Residue replacements in a minibinder against a DUF3224 protein

The surface covered by this binder consisted of β-strands and adjoining loops on a DUF3224 domain-containing protein from Pseudoalteromonas. The 89-residue minibinder laid its third helix across the strands, with other segments reaching the target on either side. All structures and binding effects here were model predictions, and experiments might show otherwise.

Target sequence: MKLAGIFQVIDWQESDVDLLDNETKITHAIVQQTYKGDLVGTSTVHYLLYYDKEGNAAFNGLEIFKHESNEESTLVIRHEGRFKDGIASSNFSIINCEYNQDMIGKTGSFKSIEGQKSTYLIE

Starting binder sequence: NSSENRARWVVEASIARLYELGLVDEVEELIERRGLDLDVEFIEEDGERFARFTGEVSDARSLYVFLNQGNFEYDDDFDDYFRFYKANQ

Structure prediction before any mutation:
Amino acid sequence: MKLAGIFQVIDWQESDVDLLDNETKITHAIVQQTYKGDLVGTSTVHYLLYYDKEGNAAFNGLEIFKHESNEESTLVIRHEGRFKDGIASSNFSIINCEYNQDMIGKTGSFKSIEGQKSTYLIE
Amino acid sequence: NSSENRARWVVEASIARLYELGLVDEVEELIERRGLDLDVEFIEEDGERFARFTGEVSDARSLYVFLNQGNFEYDDDFDDYFRFYKANQ
Repeated sequence: MKLAGIFQVIDWQESDVDLLDNETKITHAIVQQTYKGDLVGTSTVHYLLYYDKEGNAAFNGLEIFKHESNEESTLVIRHEGRFKDGIASSNFSIINCEYNQDMIGKTGSFKSIEGQKSTYLIE
Repeated sequence: NSSENRARWVVEASIARLYELGLVDEVEELIERRGLDLDVEFIEEDGERFARFTGEVSDARSLYVFLNQGNFEYDDDFDDYFRFYKANQ
């Protein structure tokens, strides 16, 4: 079963975790998102980001998505991605799903588009 | 040492558009509340005035995300009023 749509980042709070040197750092971001398409709801994502001196990053994260119709219907998603030249992308996997065990282990991706939105696909 | 060896990133926001959206005070409050370390200057481009915020990518991104909150539908002219990019070296 293929799930597709868009999400929009609606809040981004980021704090330094480790100032490694004058050029690189590790941060933690807490991110709020709204989903449309085959998934309709909201999520909170926690990212750890490693920035190079250009402001590009490698990141990983954990996301909790909750359906608008039933907040107990949740997905837990693990991300591995990059931010490069203003474009964020991730390959992710579903590591838990409260309402459908067959979702566990499915993979997907997102890629940012204009307006701090991203397209997502889960296959 | 300081962040002087890290590339700076820019957010530009149309001043007129910020007033239209009622965001002028909200941007100031966000910067203070989140401790965003952004330098501000005012520029003019094609007869339109912009506030240009410059700082580290993480601070600039936080502001940029705030500026397009609530715009769930794509707005074809959003990029005419709000921009996010790495500063020239």

Each candidate was made by replacing binder residues in the template, the best design so far.

When Phe78Tyr was introduced into the starting binder, predicted binding improved. This loop phenylalanine had made no lasting contact, whereas tyrosine rested against target Glu114. Binder Phe72 also gained contact with target Phe7, although binder Glu73 lost its salt bridge to target Lys36. The candidate became the template.

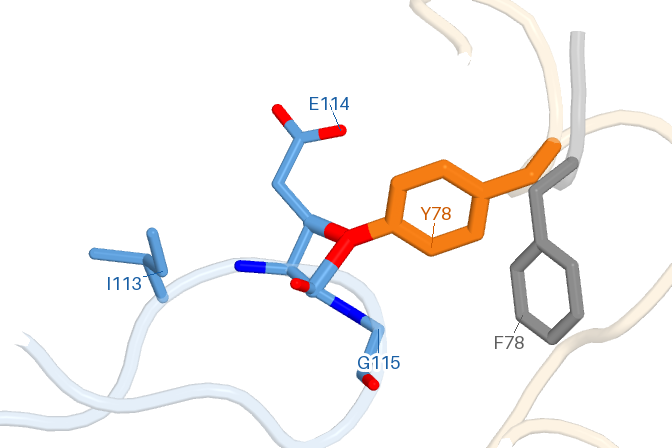
Phe78Tyr near target Ile113, Glu114 and Gly115, with the old side chain gray, the new one orange and target residues blue. Here and below, any dashes link polar atoms that lie close in one sampled model; the description keeps to bonds found in a majority of the models.

Arg6Ser greatly weakened predicted binding and was discarded. The loop arginine had hydrogen-bonded to the backbone of target Asp21 and Thr24 and lain against Asn22, Glu23 and Lys25. Serine made only a hydrogen bond to target Glu23. Binder Ala7 and Trp9 also lost hydrogen bonds, suggesting that the long side chain had steadied the whole segment.

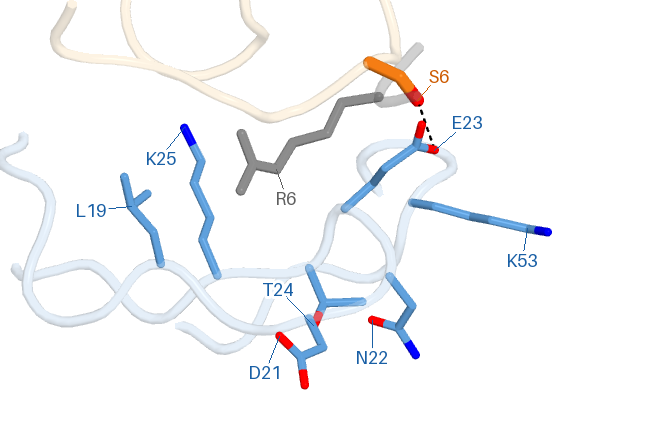
Arg6Ser beside target residues Asp21 through Lys25.

Carrying Ser2Ala and Arg34Leu, the binder formed a weaker modelled interaction than the template, which was retained. Ser2 had only grazed the target. In the second helix, leucine kept arginine's contact with target Gln13 but could not form its salt bridge to Asp11. That loss was a plausible cause, although neither replacement was tested separately.

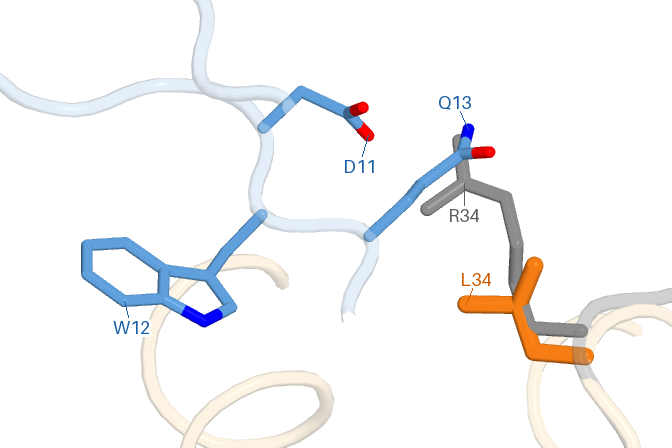
Arg34Leu beside target Asp11, Trp12 and Gln13.

Taken as a pair, Glu73Gln and Tyr74Gln gave a candidate expected to bind about as tightly as the template. These loop positions lost a faint contact with target Lys117 and packing against Ile6, respectively, while binder Phe72 gained a backbone hydrogen bond to target Gln8. The lost contacts were apparently minor or compensated. Neither replacement was kept.

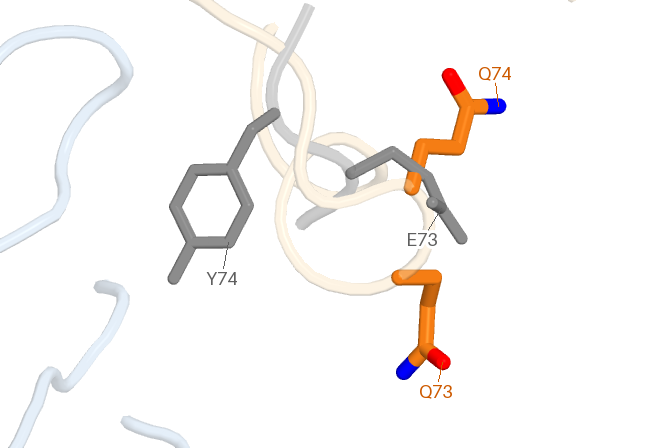
Glu73Gln and Tyr74Gln, with the old binder overlaid on the new pose and no target residue close enough to draw.

With Val65Thr introduced into the third helix, computed binding improved. Threonine, branched like valine and similar in size, preserved the packing against target Val9, Ile10, Asp11 and Trp12. It also hydrogen-bonded to target Gln116, so the gain probably came from adding a polar bond without disturbing the fit. Thr65 was carried forward.

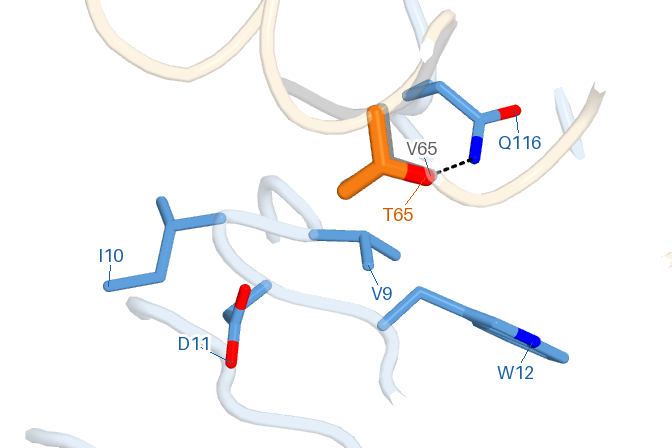
Val65Thr among target Val9 through Trp12 and Gln116.

Glu56Asp and Gln69Arg together strengthened predicted binding, and both entered the template. The shorter loop aspartate kept the salt bridge to target Lys25, and the helical arginine lay against target Ile10 as glutamine had. Nearby, binder Ser58 gained a hydrogen bond to target Glu14. The benefit could not be assigned to either replacement.

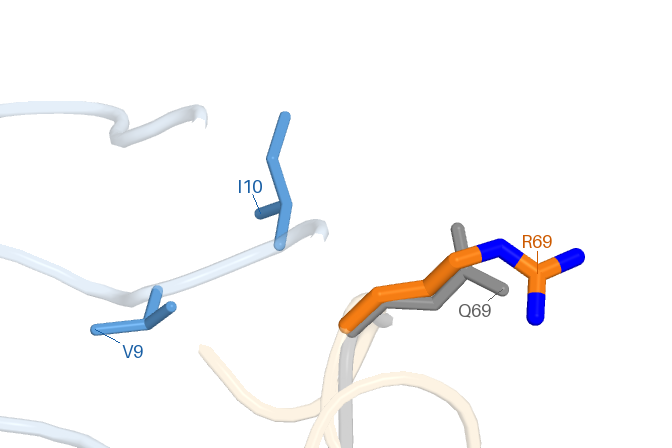
Gln69Arg beside target Val9 and Ile10.

Carrying Arg69Met, the binder made a weaker predicted interaction than the template, so arginine stayed. Both side chains touched target Ile10, and the contacts did not explain the difference.

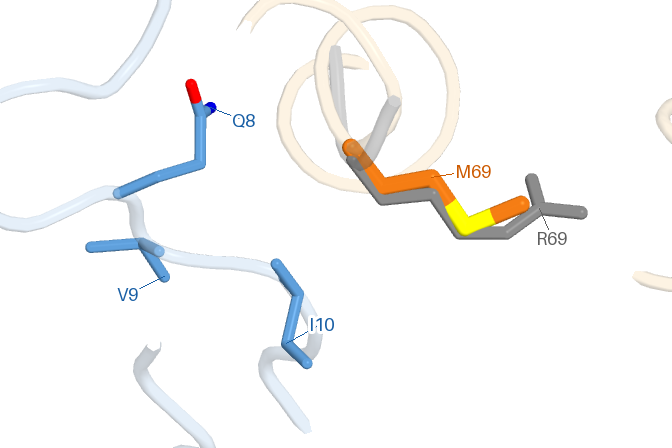
Arg69Met beside target Gln8, Val9 and Ile10.

The candidate combining Ser62Tyr and Phe72Trp was expected to bind far less tightly and was dropped. In the third helix, tyrosine traded serine's hydrogen bond to the backbone of target Trp12 for simple packing. The loop tryptophan kept most of phenylalanine's contacts, but binder Arg34 lost its salt bridge to target Asp11. Added bulk at either position may have shifted the helix.

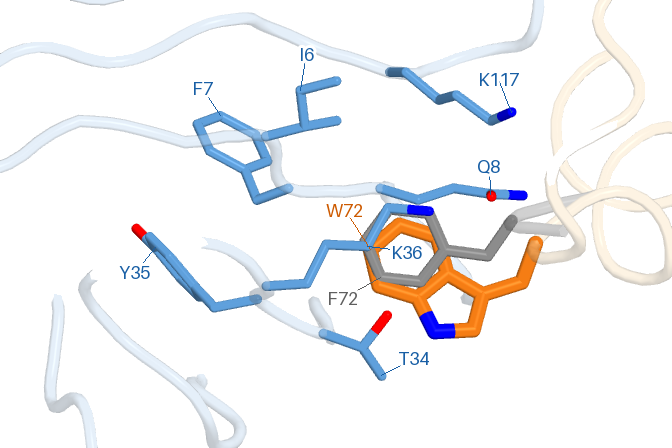
Phe72Trp among target Ile6 through Gln8, Thr34 through Lys36, and Lys117.

When Trp9Thr was introduced into the first strand, modelled binding weakened. Tryptophan had covered target Gly55 and Phe83 and hydrogen-bonded to the backbone of Glu54. Threonine, presumably too short to reach, made no stable contact, and binder Lys86 lost its salt bridge to target Glu54. Trp9 was retained.

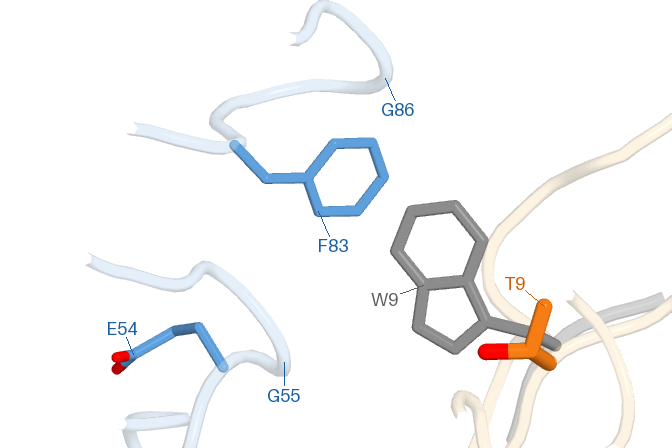
Trp9Thr near target Glu54, Gly55, Phe83 and Gly86.

Phe72Tyr left predicted binding essentially unchanged and was not adopted. Phenylalanine had nestled against target Ile6, Phe7, Gln8, Thr34, Lys36 and Lys117, whereas tyrosine held only a backbone hydrogen bond to Lys36. The contacts did not reveal why losing that packing cost so little.

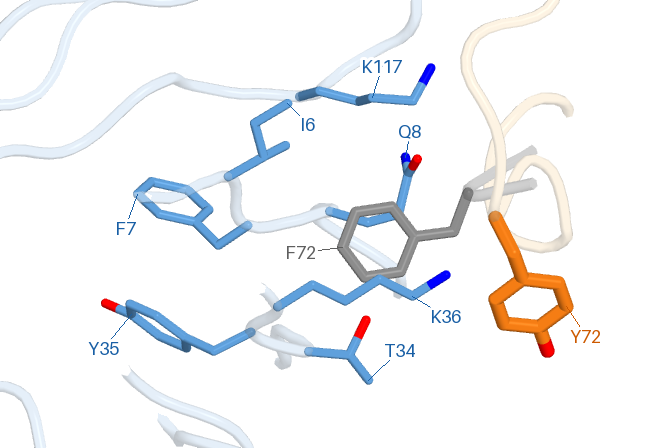
Phe72Tyr with target Ile6 through Gln8, Thr34 through Lys36, and Lys117.

Carrying Tyr78Phe, the binder formed a weaker computed interaction, and tyrosine stayed. This reversal agreed with the first candidate, yet neither residue now touched the target consistently. The earlier contact with target Glu114 was therefore unlikely to be the whole reason for tyrosine's advantage.

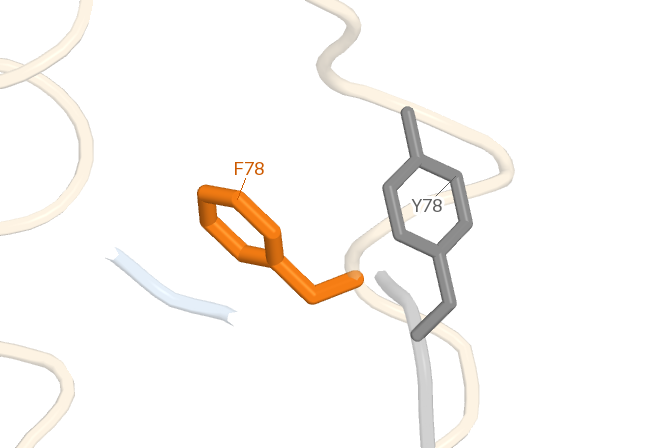
Tyr78Phe, with the old binder overlaid on the new pose and no target residue within drawing range.

Taken alone, the Ser58Asp candidate was expected to bind less tightly than the template and was set aside. This serine in the third helix had hydrogen-bonded to both target Glu14 and Lys25. Aspartate formed a salt bridge with the lysine but brought negative charge near target Glu14 and Asp16. Repulsion probably outweighed the new attraction.

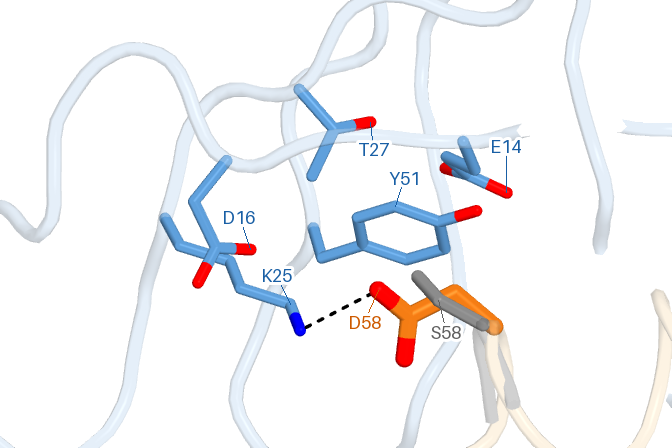
Ser58Asp among target Glu14, Asp16, Lys25, Thr27 and Tyr51.

When Arg6Tyr and Trp9Asn were introduced together, predicted binding fell sharply. Tyrosine lay against target Asn22 and Glu23, but asparagine lost all of tryptophan's contacts, as threonine had. Both positions had been sensitive to single replacements, so both may have contributed. The template was unchanged.

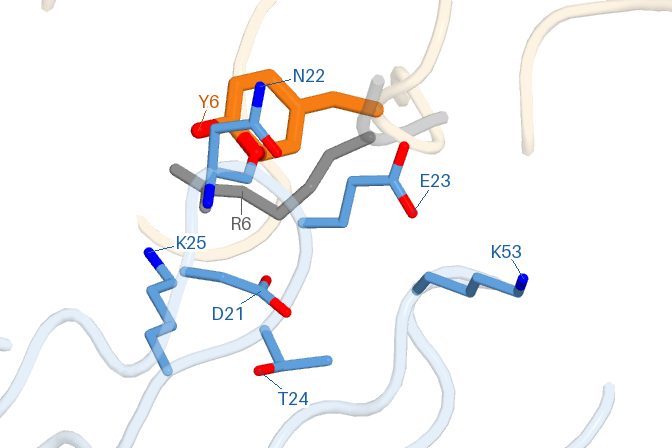
Arg6Tyr beside target Asp21 through Lys25 and Lys53.

Tyr78Trp left modelled binding about the same and was not kept. Tryptophan merely brushed target Gly115. It shares with tyrosine a polar group that phenylalanine lacks, which might account for the pattern at this position, though no contact established that.

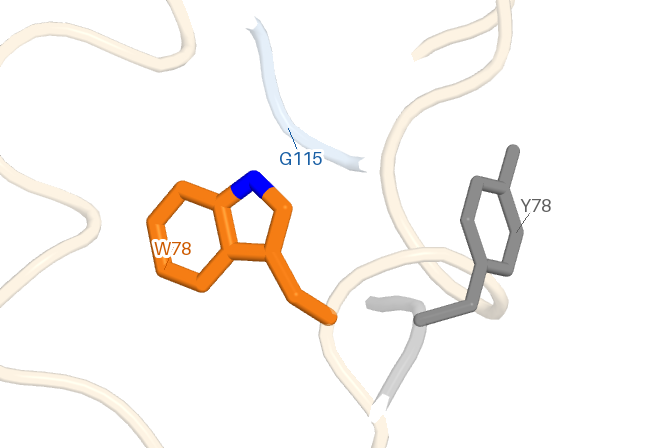
Tyr78Trp near target Gly115, with the old binder overlaid on the new pose.

Carrying Val40Glu in its second strand, the binder made a weaker predicted interaction, and valine was retained. Neither residue had a lasting target contact, but binder Arg34 lost its hold on target Asp11 and Gln13. The new charge may have acted indirectly, by diverting that arginine or disturbing the fold.

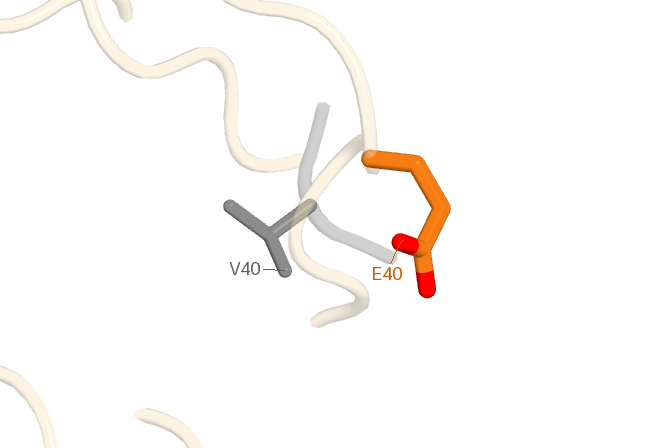
Val40Glu, with the old binder overlaid on the new pose and no target residue near enough to show.

On its own, Thr65Gln gave a candidate expected to bind far less tightly, and it was discarded. Glutamine still hydrogen-bonded to target Gln116 but no longer touched Ile10 or Asp11. Binder Ser58 and Ser62 also lost their hydrogen bonds to target Glu14 and Trp12, suggesting that the longer side chain unseated the helix.

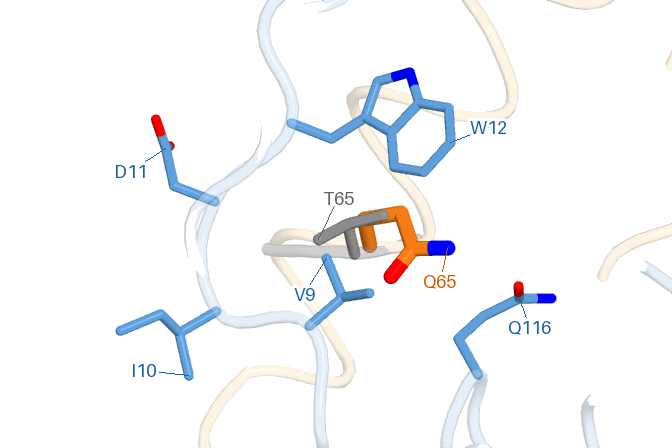
Thr65Gln among target Val9 through Trp12 and Gln116.

With Arg69Tyr and Glu73Val introduced, computed binding weakened, so neither was kept. Tyrosine maintained the contact with target Ile10, and valine lost only a marginal one with Lys36. However, binder Asn68 lost its backbone hydrogen bond to target Gln8, and binder Phe72 left target Ile6 and Phe7. Either replacement could have caused these shifts.

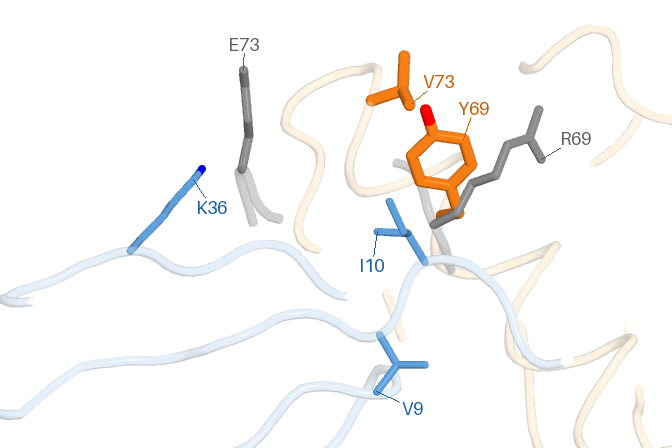
Arg69Tyr and Glu73Val near target Val9, Ile10 and Lys36.

Ala7Thr left predicted binding much as it was and was not carried forward. This loop residue kept its backbone-to-backbone hydrogen bond with target Lys53 and added a hydrogen bond to Glu54. The new bond may have done little more than replace one to water.

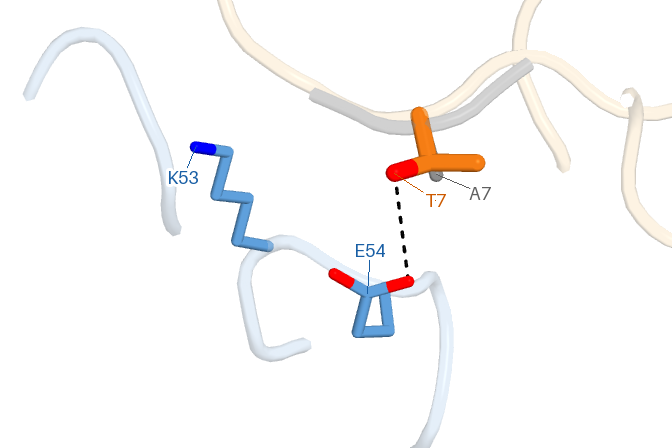
Ala7Thr beside target Lys53 and Glu54.

Carrying Arg6Trp and Asp76Glu, the binder formed a weaker modelled interaction than the template, which was retained. In this template, Arg6 touched target Glu23 and sat near the like-charged Lys25. Tryptophan rested against both and against target Lys53, while neither acid at binder position 76 made a steady contact. The contacts did not explain the decline, and the pairing left its source uncertain.

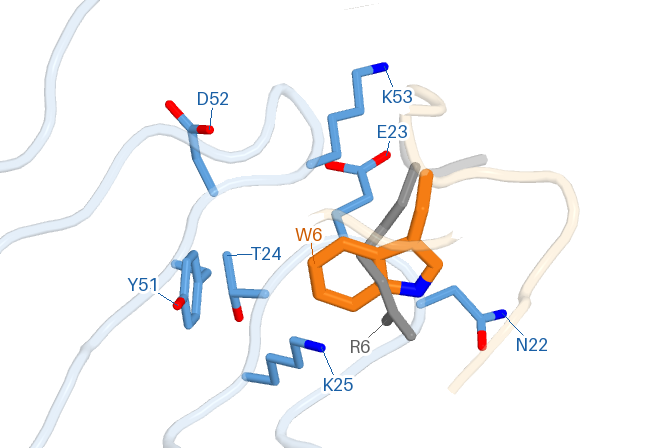
Arg6Trp beside target Asn22 through Lys25 and Tyr51 through Lys53.

The best design overall carried Glu56Asp, Val65Thr, Gln69Arg and Phe78Tyr. It was predicted to bind far better than the starting binder, and its interface was modelled with confidence.

Final binder sequence: NSSENRARWVVEASIARLYELGLVDEVEELIERRGLDLDVEFIEEDGERFARFTGDVSDARSLYTFLNRGNFEYDDDYDDYFRFYKANQ

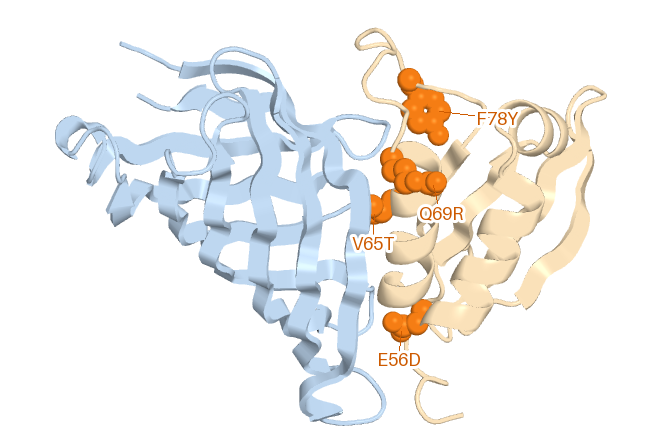
The final complex, with the target pale blue, the binder pale orange and the replaced side chains as orange spheres.

The predictions favored a helix seated on the target's strands through small polar side chains: binder Ser58 between target Glu14 and Lys25, binder Ser62 at the backbone of target Trp12, and binder Thr65 against target Val9 through Trp12 and bonded to Gln116. Around this core, they favored binder Trp9 over target Gly55 and Phe83, arginine at binder positions 6 and 69, and probably binder Arg34 opposite target Asp11. An acid at binder position 56 paired with target Lys25. Phenylalanine or tyrosine served at binder position 72, and tyrosine or tryptophan at 78. The binder changes they disfavored were short side chains at 6 and 9, negative charge at 40 or 58, a longer side chain at 65, and added bulk at 62 and 72 together.